Researcher: A lone histidine sits on a strand in the binding site of our target, a SpoVT-AbrB domain-containing protein from Comamonadaceae. The binder is an antibody Fv, numbered sequentially along each chain.

The target sequence is: MPTVTVSSKFQVVIPQTIREQMAIEPGARFSVVRHGKAIELIPVPTLEELQAELRGIPTDIVDDPERF

The starting binder is: VH: QVQLQESGPGLVKPSQTLSLTCSFSGFSFKTGFSLVGWIRQPSGKGLEWLAHIDYTGSATYNPSLKSRLTISKDTSKNQVSLKITSVTAADTAVYFCARISAIIYVLSSWGQGTLVTVSS VL: DIQMTQSTSSLSASVGDRVTITCRASQSILNDLNWYQQKPGKAVKLLIYWASSVYSGVPSRFSGSGSGTDYTLTISSLQQEDFATYFCQQSYSSAWTFGQGTKLEIK

Structure prediction before any mutation:
């Protein structure tokens, strides 16, 4: 299991094996969230990917529309 | 509008497998911003989280029940299923499914629940 | 795992009262504490997340506070529709747990 060290500027490098497994390209965007003691990187779809996903389905992005 | 609906057998005999299906609309499993989870409530008692599953199919289970639980998804049908093996009377409860917001990590929208009774 | 304790199981109050419901975690949970409302025959509703953030559409009389192990839900002026059971829940560990609930009864 690859490990990373946080730099003095709080930077980390996504390990190459993970980049290859997830097909991460330069310019890819992630939402960064804390879940308990974990930091999670959730891929943000491109506009093209979102349009393909939302065909026939209402918007389901970033905690969705508020329902109350 | 987010909606979730539980579907289950109503009555299950002891030692059998309980199968539940959650059908939902108003969000999708094609991005990482939603998870779906299951919670139950025995009559007159509190809430017990059972499991949840994310868009990759990665599941997290209540450790006290993990050996008997299986959660799965069908992204194309907007469905999530839960199986509980070897049921006893202690598994009699109202079962809820809920959307989990991955951004704030909360049970943001709940279904109305479905009663499952385990009885001979 | 993390035990969540609501020390009061049932509480009676009158319309217009300020009501406080408490919740204690068995260890520090870094404000990963949520409050839910359950009414008979209704879907459970999220009220408060991250200890103090009010979810959209929730009436402003609901507020949350606390840190570490001790958290509270406050209803500043109780309304007739607030008759319900209230649950706290931690999302800090991978094993999510709820308090046992506090049933709020209107006198």
């Amino acid at each position: 299991m690859p490990t990373v060290t946080v730099s003095s500027k709080f930077q980390v490098v996504i390990p190459q094996t993970i980049r290859e497994q997830m097909a991460i390209e330069p310019g890819a965007r992630f939402s960064v969230v804390r879940h308990g003691k974990a930091i999670e990187l959730i891929p943000v779809p491109t506009l093209e990917e979102l349009q393909a996903e939302l065909r026939g389905i209402p918007t389901d992005i970033v905690d969705d529309p508020e329902r109350f | 509008q987010v909606q979730l609906q539980e579907s289950g057998p109503g009555l299950v005999k002891p030692s059998q497998t309980l199968s539940l299906t959650c059908s939902f609309s108003g969000f999708s499993f094609k991005t990482g911003f939603s998870l779906v989870g299951w919670i139950r409530q025995p009559s007159g008692k509190g809430l017990e989280w059972l499991a949840h599953i994310d868009y990759t199919g990665s599941a997290t289970y209540n450790p006290s029940l993990k050996s008997r639980l299986t959660i799965s998804k069908d992204t194309s049908k907007n469905q999530v299923s839960l199986k509980i093996t070897s049921v006893t009377a202690a598994d009699t409860a109202v079962y809820f499914c809920a959307r989990i917001s991955a951004i704030i990590y909360v049970l943001s929208s709940w279904g109305q629940g479905t009663l499952v009774t385990v009885s001979s | 795992d993390i035990q969540m304790t609501q020390s009061t199981s049932s509480l009676s109050a009158s319309v217009g009262d300020r009501v406080t419901i408490t919740c204690r975690a068995s260890q520090s949970i870094l404000n990963d504490l949520n409050w839910y409302q359950q009414k008979p025959g209704k879907a459970v509703k999220l009220l408060i997340y991250w200890a103090s953030s009010v979810y959209s559409g929730v009436p402003s009389r609901f507020s949350g506070s606390g840190s570490g192990t001790d958290y509270t839900l406050t209803i500043s002026s109780l309304q007739q529709e607030d008759f319900a059971t209230y649950f706290c829940q931690q999302s800090y560990s991978s094993a999510w747990t709820f308090g046992q609930g506090t049933k709020l009864e209107i006198k």

Modeller: That histidine, target His35, hydrogen-bonds with the backbone of VH Ala102. Nearby, VL Asp32 forms a salt bridge with target Arg34, while VH Phe33 rests on target Ile42, Val44 and Pro45. Every structure, gain, loss and tie here is computed rather than measured. Binder residues carry VH or VL, and all others are the target's.

Researcher: The first trial combines VH Y105G and VL S56K. How does it compare with the start?

Modeller: VH Tyr105 in CDR-H3 lies against His35, while VL Ser56 has no steady contact. The variant probably underperforms the start. It cannot be placed confidently on the target. Losing the ring against His35 is a plausible cause, but the replacements are not separated.

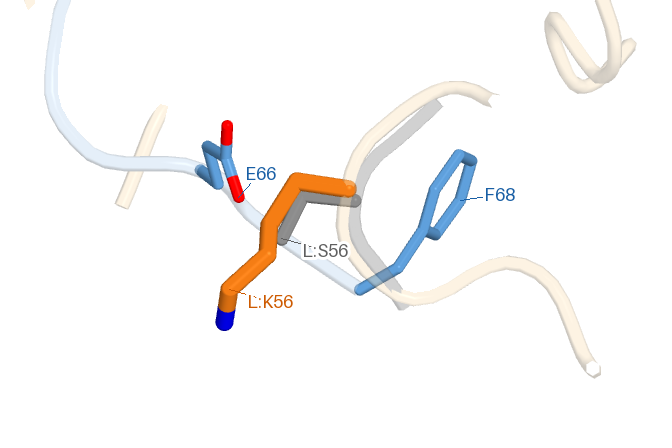
VL S56K overlaid on the parent pose near Glu66 and Phe68, with the old side chain gray, the new one orange and target residues blue. Here and below, any dashes link polar atoms that lie close in one sampled model; the description keeps to bonds found in a majority of the models.

Researcher: Do VH S28K and VH S34K make a better or a worse binder?

Modeller: Both sit in CDR-H1, where VH Ser28 grazes Glu53 and VH Ser34 has no regular partner. A worse binder is predicted. No reliable pose emerges, so contacts cannot tell us which lysine is responsible.

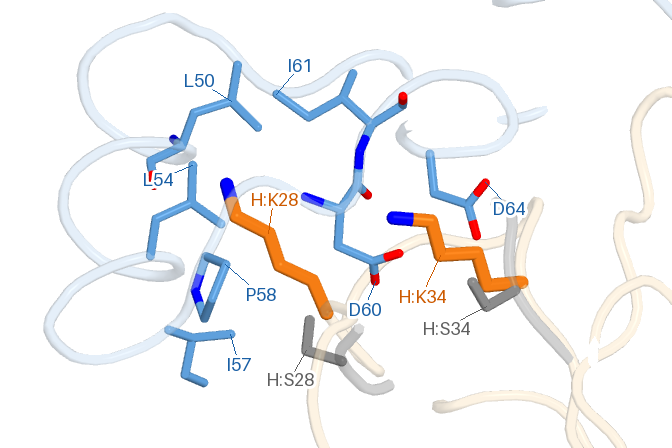
VH S28K and VH S34K overlaid on the parent pose, with Leu50, Leu54, Ile57 and Ile61 among the target residues.

Researcher: Is binding increased, decreased or unchanged by VH R99Y with VL Y55L?

Modeller: VH Arg99 in CDR-H3 packs against Asp64 and forms a salt bridge with it; VL Tyr55 in CDR-L2 makes no lasting contact. Predicted binding is decreased. The pose is uncertain. Tyrosine cannot supply arginine's positive charge, which may matter, though either replacement could contribute.

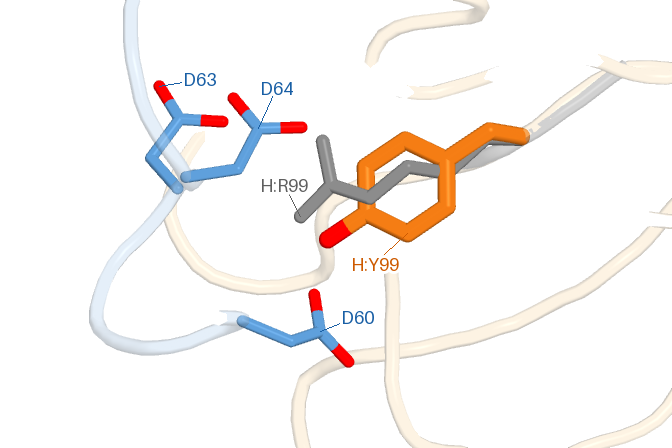
VH R99Y overlaid on the parent pose near Asp60, Asp63 and Asp64.

Researcher: Evaluate VH G32Y against the parent sequence, meaning the best design so far.

Modeller: VH Gly32 in CDR-H1 just brushes Ile42. The variant probably underperforms the parent sequence. Its placement is unresolved; perhaps the loop needs glycine's flexibility or has no room for a ring.

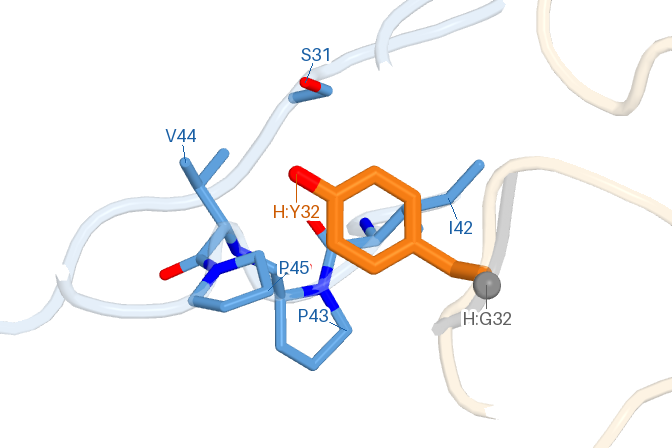
VH G32Y overlaid on the parent pose near Ser31, Ile42, Pro43, Val44 and Pro45.

Researcher: Is the binder better or worse with VL Y55V alone?

Modeller: VL Tyr55 has no steady hold on the target here. The prediction is a worse binder, with no dependable pose. Contacts do not explain this, but the leucine variant also fares worse, so the tyrosine may offer something these aliphatic side chains lack.

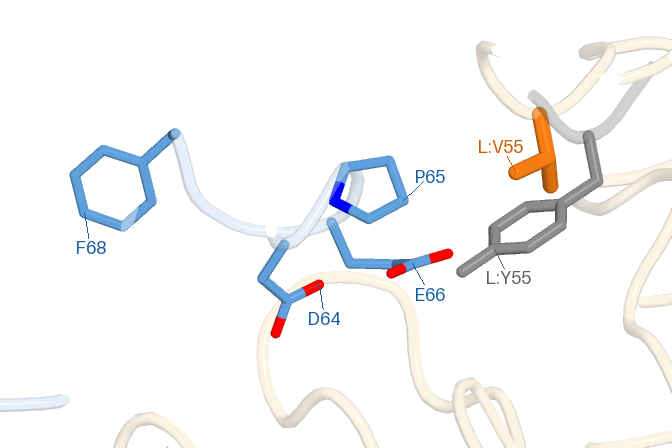
VL Y55V with Asp64, Pro65, Glu66 and Phe68.

Researcher: Classify the effect of VH S34Q together with VH R99Y.

Modeller: VH Ser34 lacks a consistent contact, and VH Arg99 pairs with Asp64. Binding is expected to decrease. The complex is again poorly defined. Both trials removing this arginine lose ground, but so do both replacing VH Ser34, and neither position is isolated.

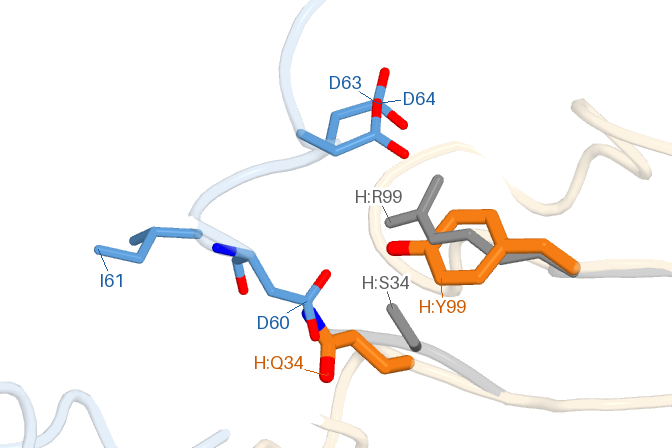
VH R99Y and VH S34Q overlaid on the parent pose near Asp60, Ile61, Asp63 and Asp64.

Researcher: How does VH G26Y compare with the parent sequence?

Modeller: VH Gly26 in CDR-H1 has no stable target contact. The variant probably outperforms the parent sequence, and the replacement is carried forward. VH Tyr26 packs against Pro58, and the pose shifts. Aromatic faces suit proline rings, so the gain may come from that contact, the repositioning or both.

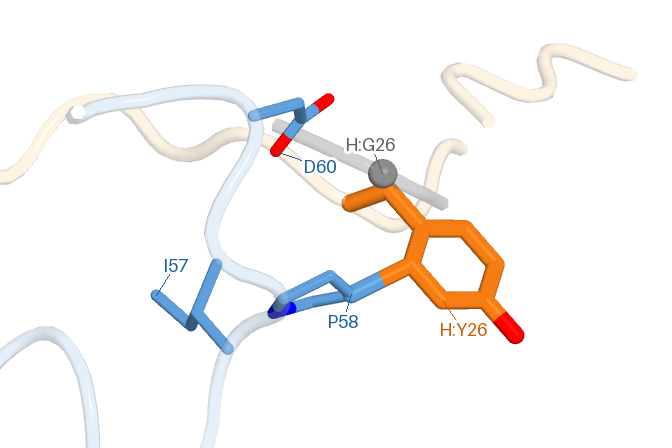
VH G26Y with Ile57, Pro58 and Asp60.

Researcher: Does VL S91A give a better or a worse binder?

Modeller: VL Ser91 in CDR-L3 only skims Gly36. A far worse binder is predicted, and it has no trustworthy pose. So faint a contact hardly explains the loss; the hydroxyl might instead help shape the loop.

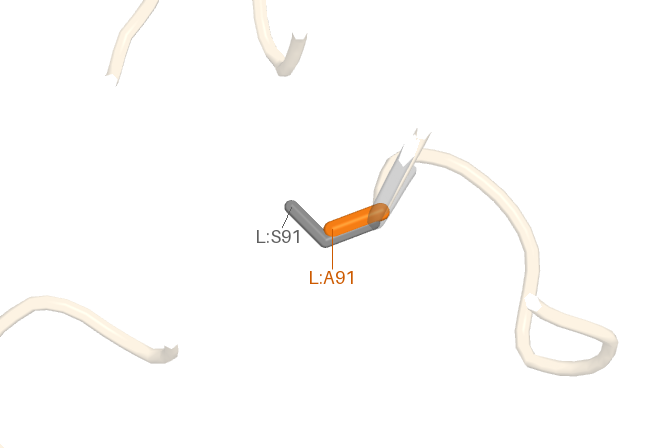
VL S91A overlaid on the parent pose, with no target residue close enough to draw.

Researcher: Does VH K30S increase binding, decrease it or leave it unchanged?

Modeller: VH Lys30 in CDR-H1 leans on Glu53. Computed binding is greatly decreased. VH Ser30 still touches Glu53 and even hydrogen-bonds to it, but VH Ile104 and VL Tyr55 lose their contacts with Glu66, including the tyrosine's hydrogen bond. Those losses, or the removal of positive charge beside a glutamate, may outweigh the new bond.

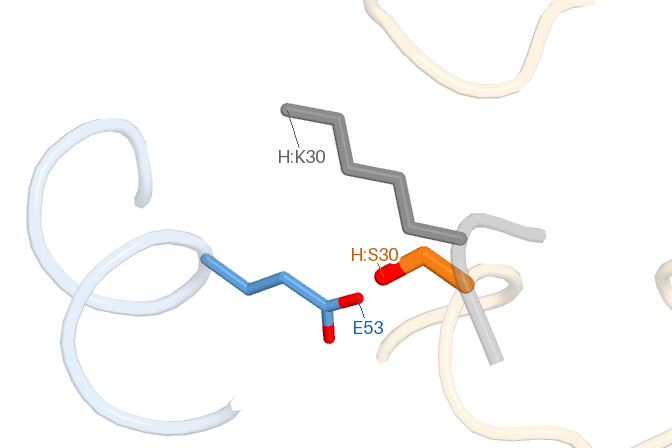
VH K30S with Glu53.

Researcher: Evaluate VL S93Y.

Modeller: VL Ser93 in CDR-L3 has no persistent partner on the target. This variant probably beats the parent sequence, and takes its place. VL Tyr93 rests against Lys37. The ring likely reaches lysine's long hydrocarbon stem where serine is too short.

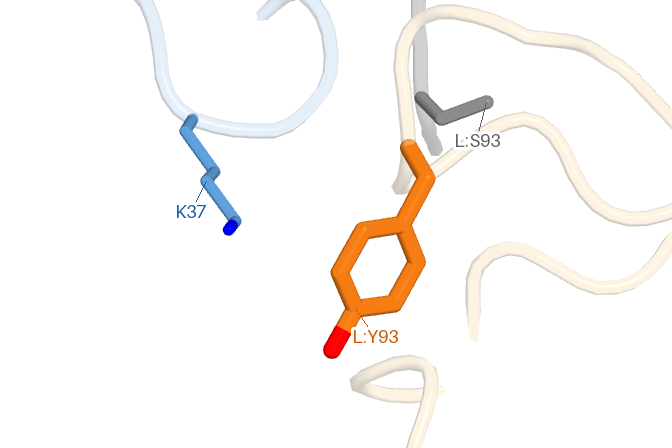
VL S93Y with Lys37.

Researcher: Is the binder better or worse with VL S53K?

Modeller: VL Ser53 in CDR-L2 makes no steady contact. The prediction is neither: the binder stays comparable, and the replacement is not kept. The lysine finds no lasting partner either, which probably accounts for the tie.

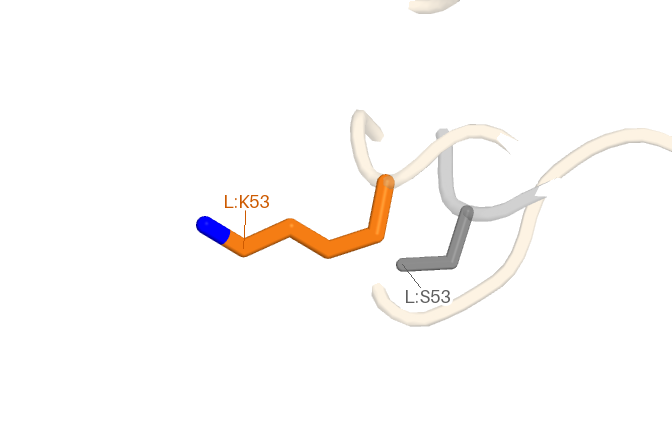
VL S53K, with no target residue near enough to show.

Researcher: How would you classify VH A102R?

Modeller: VH Ala102 in CDR-H3 makes the backbone hydrogen bond to His35. Predicted binding is sharply decreased. VH Arg102 forms a salt bridge with Glu40 and touches Ile42, and the pose moves. VH Tyr105 gains contacts with Val33 and Glu40, but the His35 bond disappears and VL Tyr93 leaves Lys37. The bulky arginine seems to trade a favorable arrangement for a poorer one.

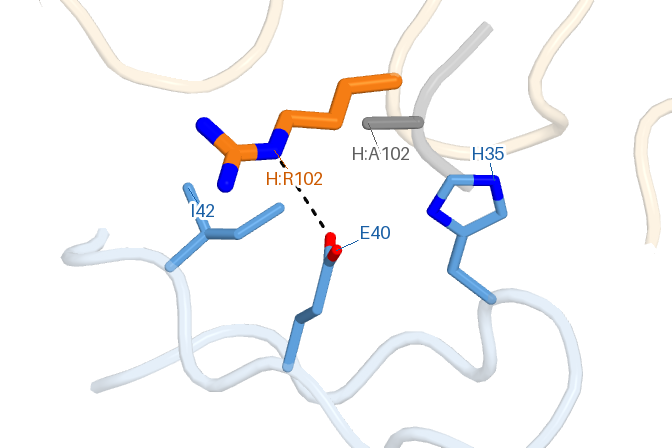
VH A102R with His35, Glu40 and Ile42.

Researcher: How do VL Y49V and VL S53K together compare with the parent sequence?

Modeller: Neither VL Tyr49, in the framework, nor VL Ser53 engages the target steadily. The pair probably outperforms the parent sequence, and both are kept. In a shifted pose, VL Val49 meets Ile61, VL Lys53 lies against Ile61 and Asp64, and VH Phe33 gains Glu49, Leu50 and Glu53. Since the lysine alone is neutral, the smaller valine may let the target settle differently, by itself or with the lysine's help.

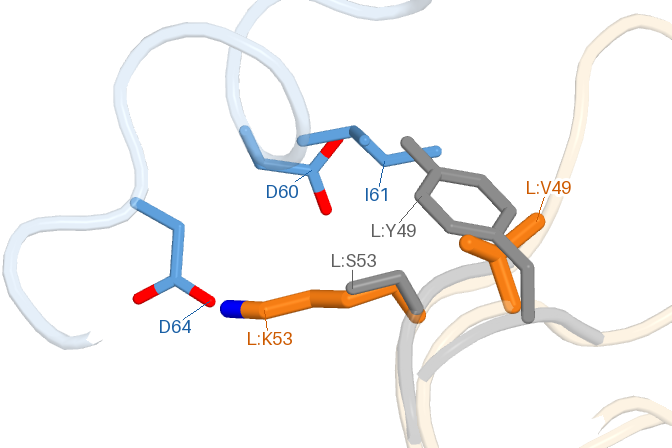
VL Y49V and VL S53K near Asp60, Ile61 and Asp64, with the old binder overlaid on the new pose.

Researcher: Do VL L30K and VL Y93G make a better or a worse binder?

Modeller: VL Leu30 in CDR-L1 now lightly touches Arg34 and Arg67, and VL Tyr93 rests on Lys37. A far worse binder is expected. There is no convincing pose. The arginines could repel lysine, while glycine gives up the ring and may loosen CDR-L3, but these effects cannot be disentangled.

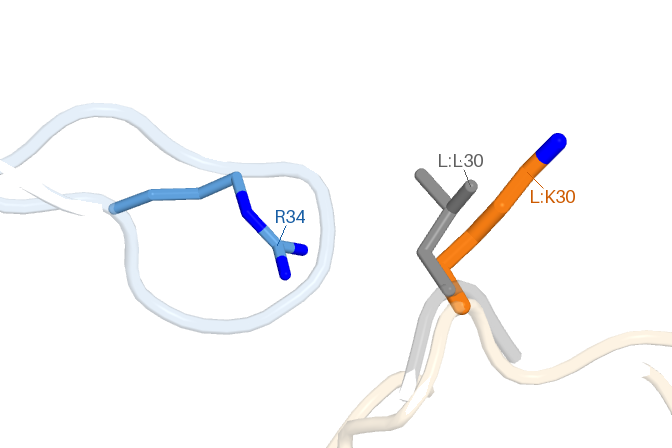
VL L30K with Arg34.

Researcher: Classify the effect of VL L30F.

Modeller: VL Leu30 has only those glancing contacts with Arg34 and Arg67. Modelled binding is essentially unchanged, so leucine stays. Phenylalanine brushes the same arginines, suggesting that a larger uncharged side chain fits but adds little.

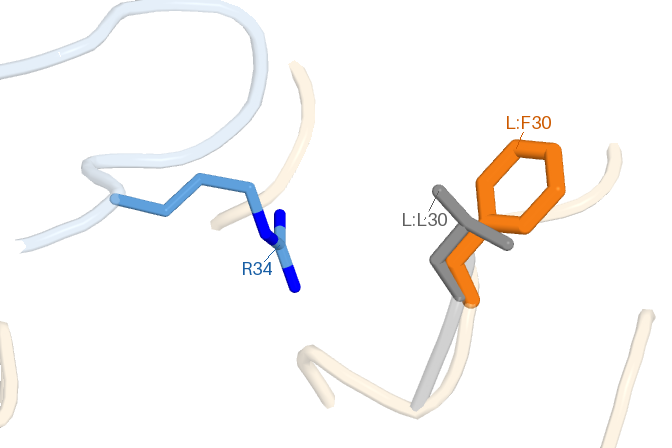
VL L30F with Arg34.

Researcher: Evaluate VH K30S combined with VH A102R.

Modeller: In this parent sequence, VH Lys30 has no steady contact, while VH Ala102 still bonds to His35. The combination probably underperforms it. VH Ser30 finds no partner, and VH Arg102 again exchanges His35 for Glu40 and Ile42. VH Ile103 gains Glu53, VH Ile104 gains Ile61 and VH Tyr105 hydrogen-bonds to Glu40, but VH Phe33 loses Glu49. The missing backbone bond may again be costly, although the serine could share responsibility.

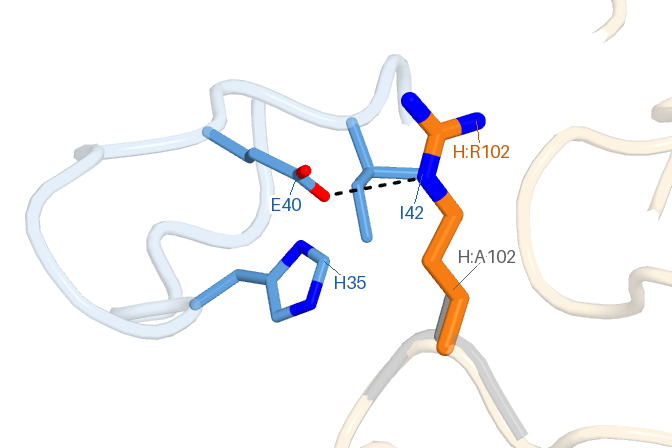
VH A102R with His35, Glu40 and Ile42.

Researcher: Is binding increased, decreased or unchanged by VH S101R with VL Y93D?

Modeller: VH Ser101 in CDR-H3 scarcely reaches Glu53 and Ile57, and VL Tyr93 lies against Lys37. Predicted binding is increased, and both replacements are kept. VH Arg101 forms a salt bridge with Glu53, hydrogen-bonds to the backbone of Glu53 and Gly56, and packs against Gly56 and Ile57. VL Asp93 forms a salt bridge with Lys37. Complementary charge likely helps, but neither replacement can take sole credit.

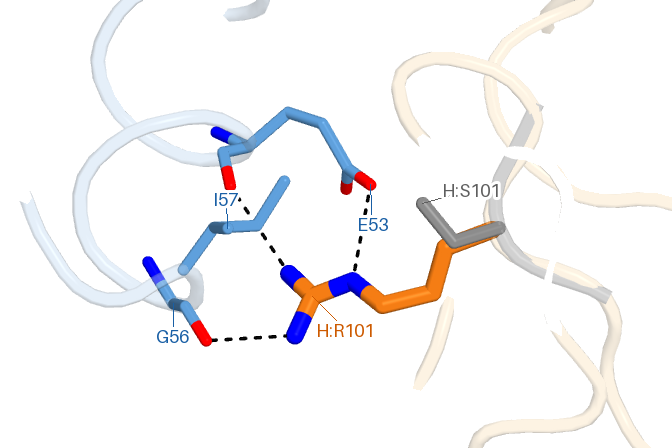
VH S101R with Glu53, Gly56 and Ile57.

Researcher: Which design is best overall?

Modeller: The one carrying VH G26Y, VH S101R, VL Y49V, VL S53K and VL S93D relative to the start. It is predicted to be far better than the starting binder, with a confidently modelled interface.

Its sequence is: VH: QVQLQESGPGLVKPSQTLSLTCSFSYFSFKTGFSLVGWIRQPSGKGLEWLAHIDYTGSATYNPSLKSRLTISKDTSKNQVSLKITSVTAADTAVYFCARIRAIIYVLSSWGQGTLVTVSS VL: DIQMTQSTSSLSASVGDRVTITCRASQSILNDLNWYQQKPGKAVKLLIVWASKVYSGVPSRFSGSGSGTDYTLTISSLQQEDFATYFCQQSYDSAWTFGQGTKLEIK

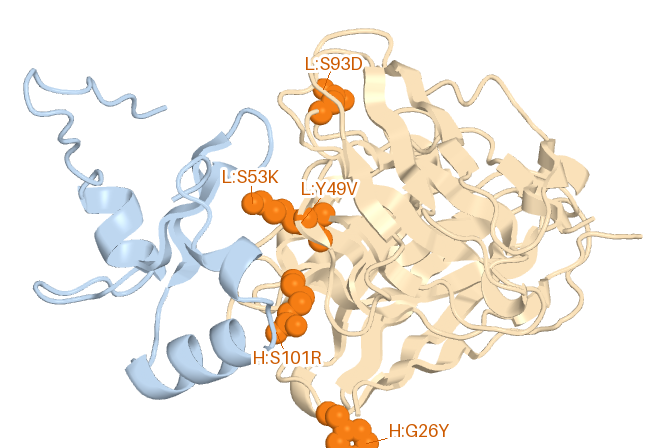
The whole final complex, with the target pale blue, the binder pale orange and side chains that differ from the start as orange spheres.

Researcher: What does this target want from a binder?

Modeller: The predictions favor charges matched to each patch. Helical Glu53 takes positive partners, VH Arg101 and VH Arg99, the latter having switched from Asp64. The basic residues take acids: VL Asp32 for Arg34 and Arg67, and VL Asp93 for Lys37, where tyrosine also serves.

They also favor aromatic and aliphatic packing. VH Phe33 covers Ile42, Val44 and the helix around Leu50, while VH Ile103 and VH Ile104 meet Ile57. VL Val49, VL Trp50 and VL Lys53 gather around Ile61, VL Tyr55 and VL Ser56 lie on Pro58, and VL Tyr92 covers Gly36 and Lys37. Tyrosine is favored over glycine at VH 26, although its Pro58 contact is not evident in the final interface. At His35, the preference is a small VH Ala102 making its backbone bond, with VH Tyr105 alongside. Backbone bonds also link VL Leu30 and VL Asn31 to Arg67.

The predictions argue against arginine at VH 102, tyrosine at VH 32, serine at VH 30, alanine at VL 91 and valine at VL 55. Paired trials add weaker warnings against removing VH Arg99 or VH Tyr105, enlarging VH Ser34, or putting lysine at VL 30. A new salt bridge or hydrogen bond needs weighing against what it displaces, and a residue that hardly touches the target may still be costly to replace.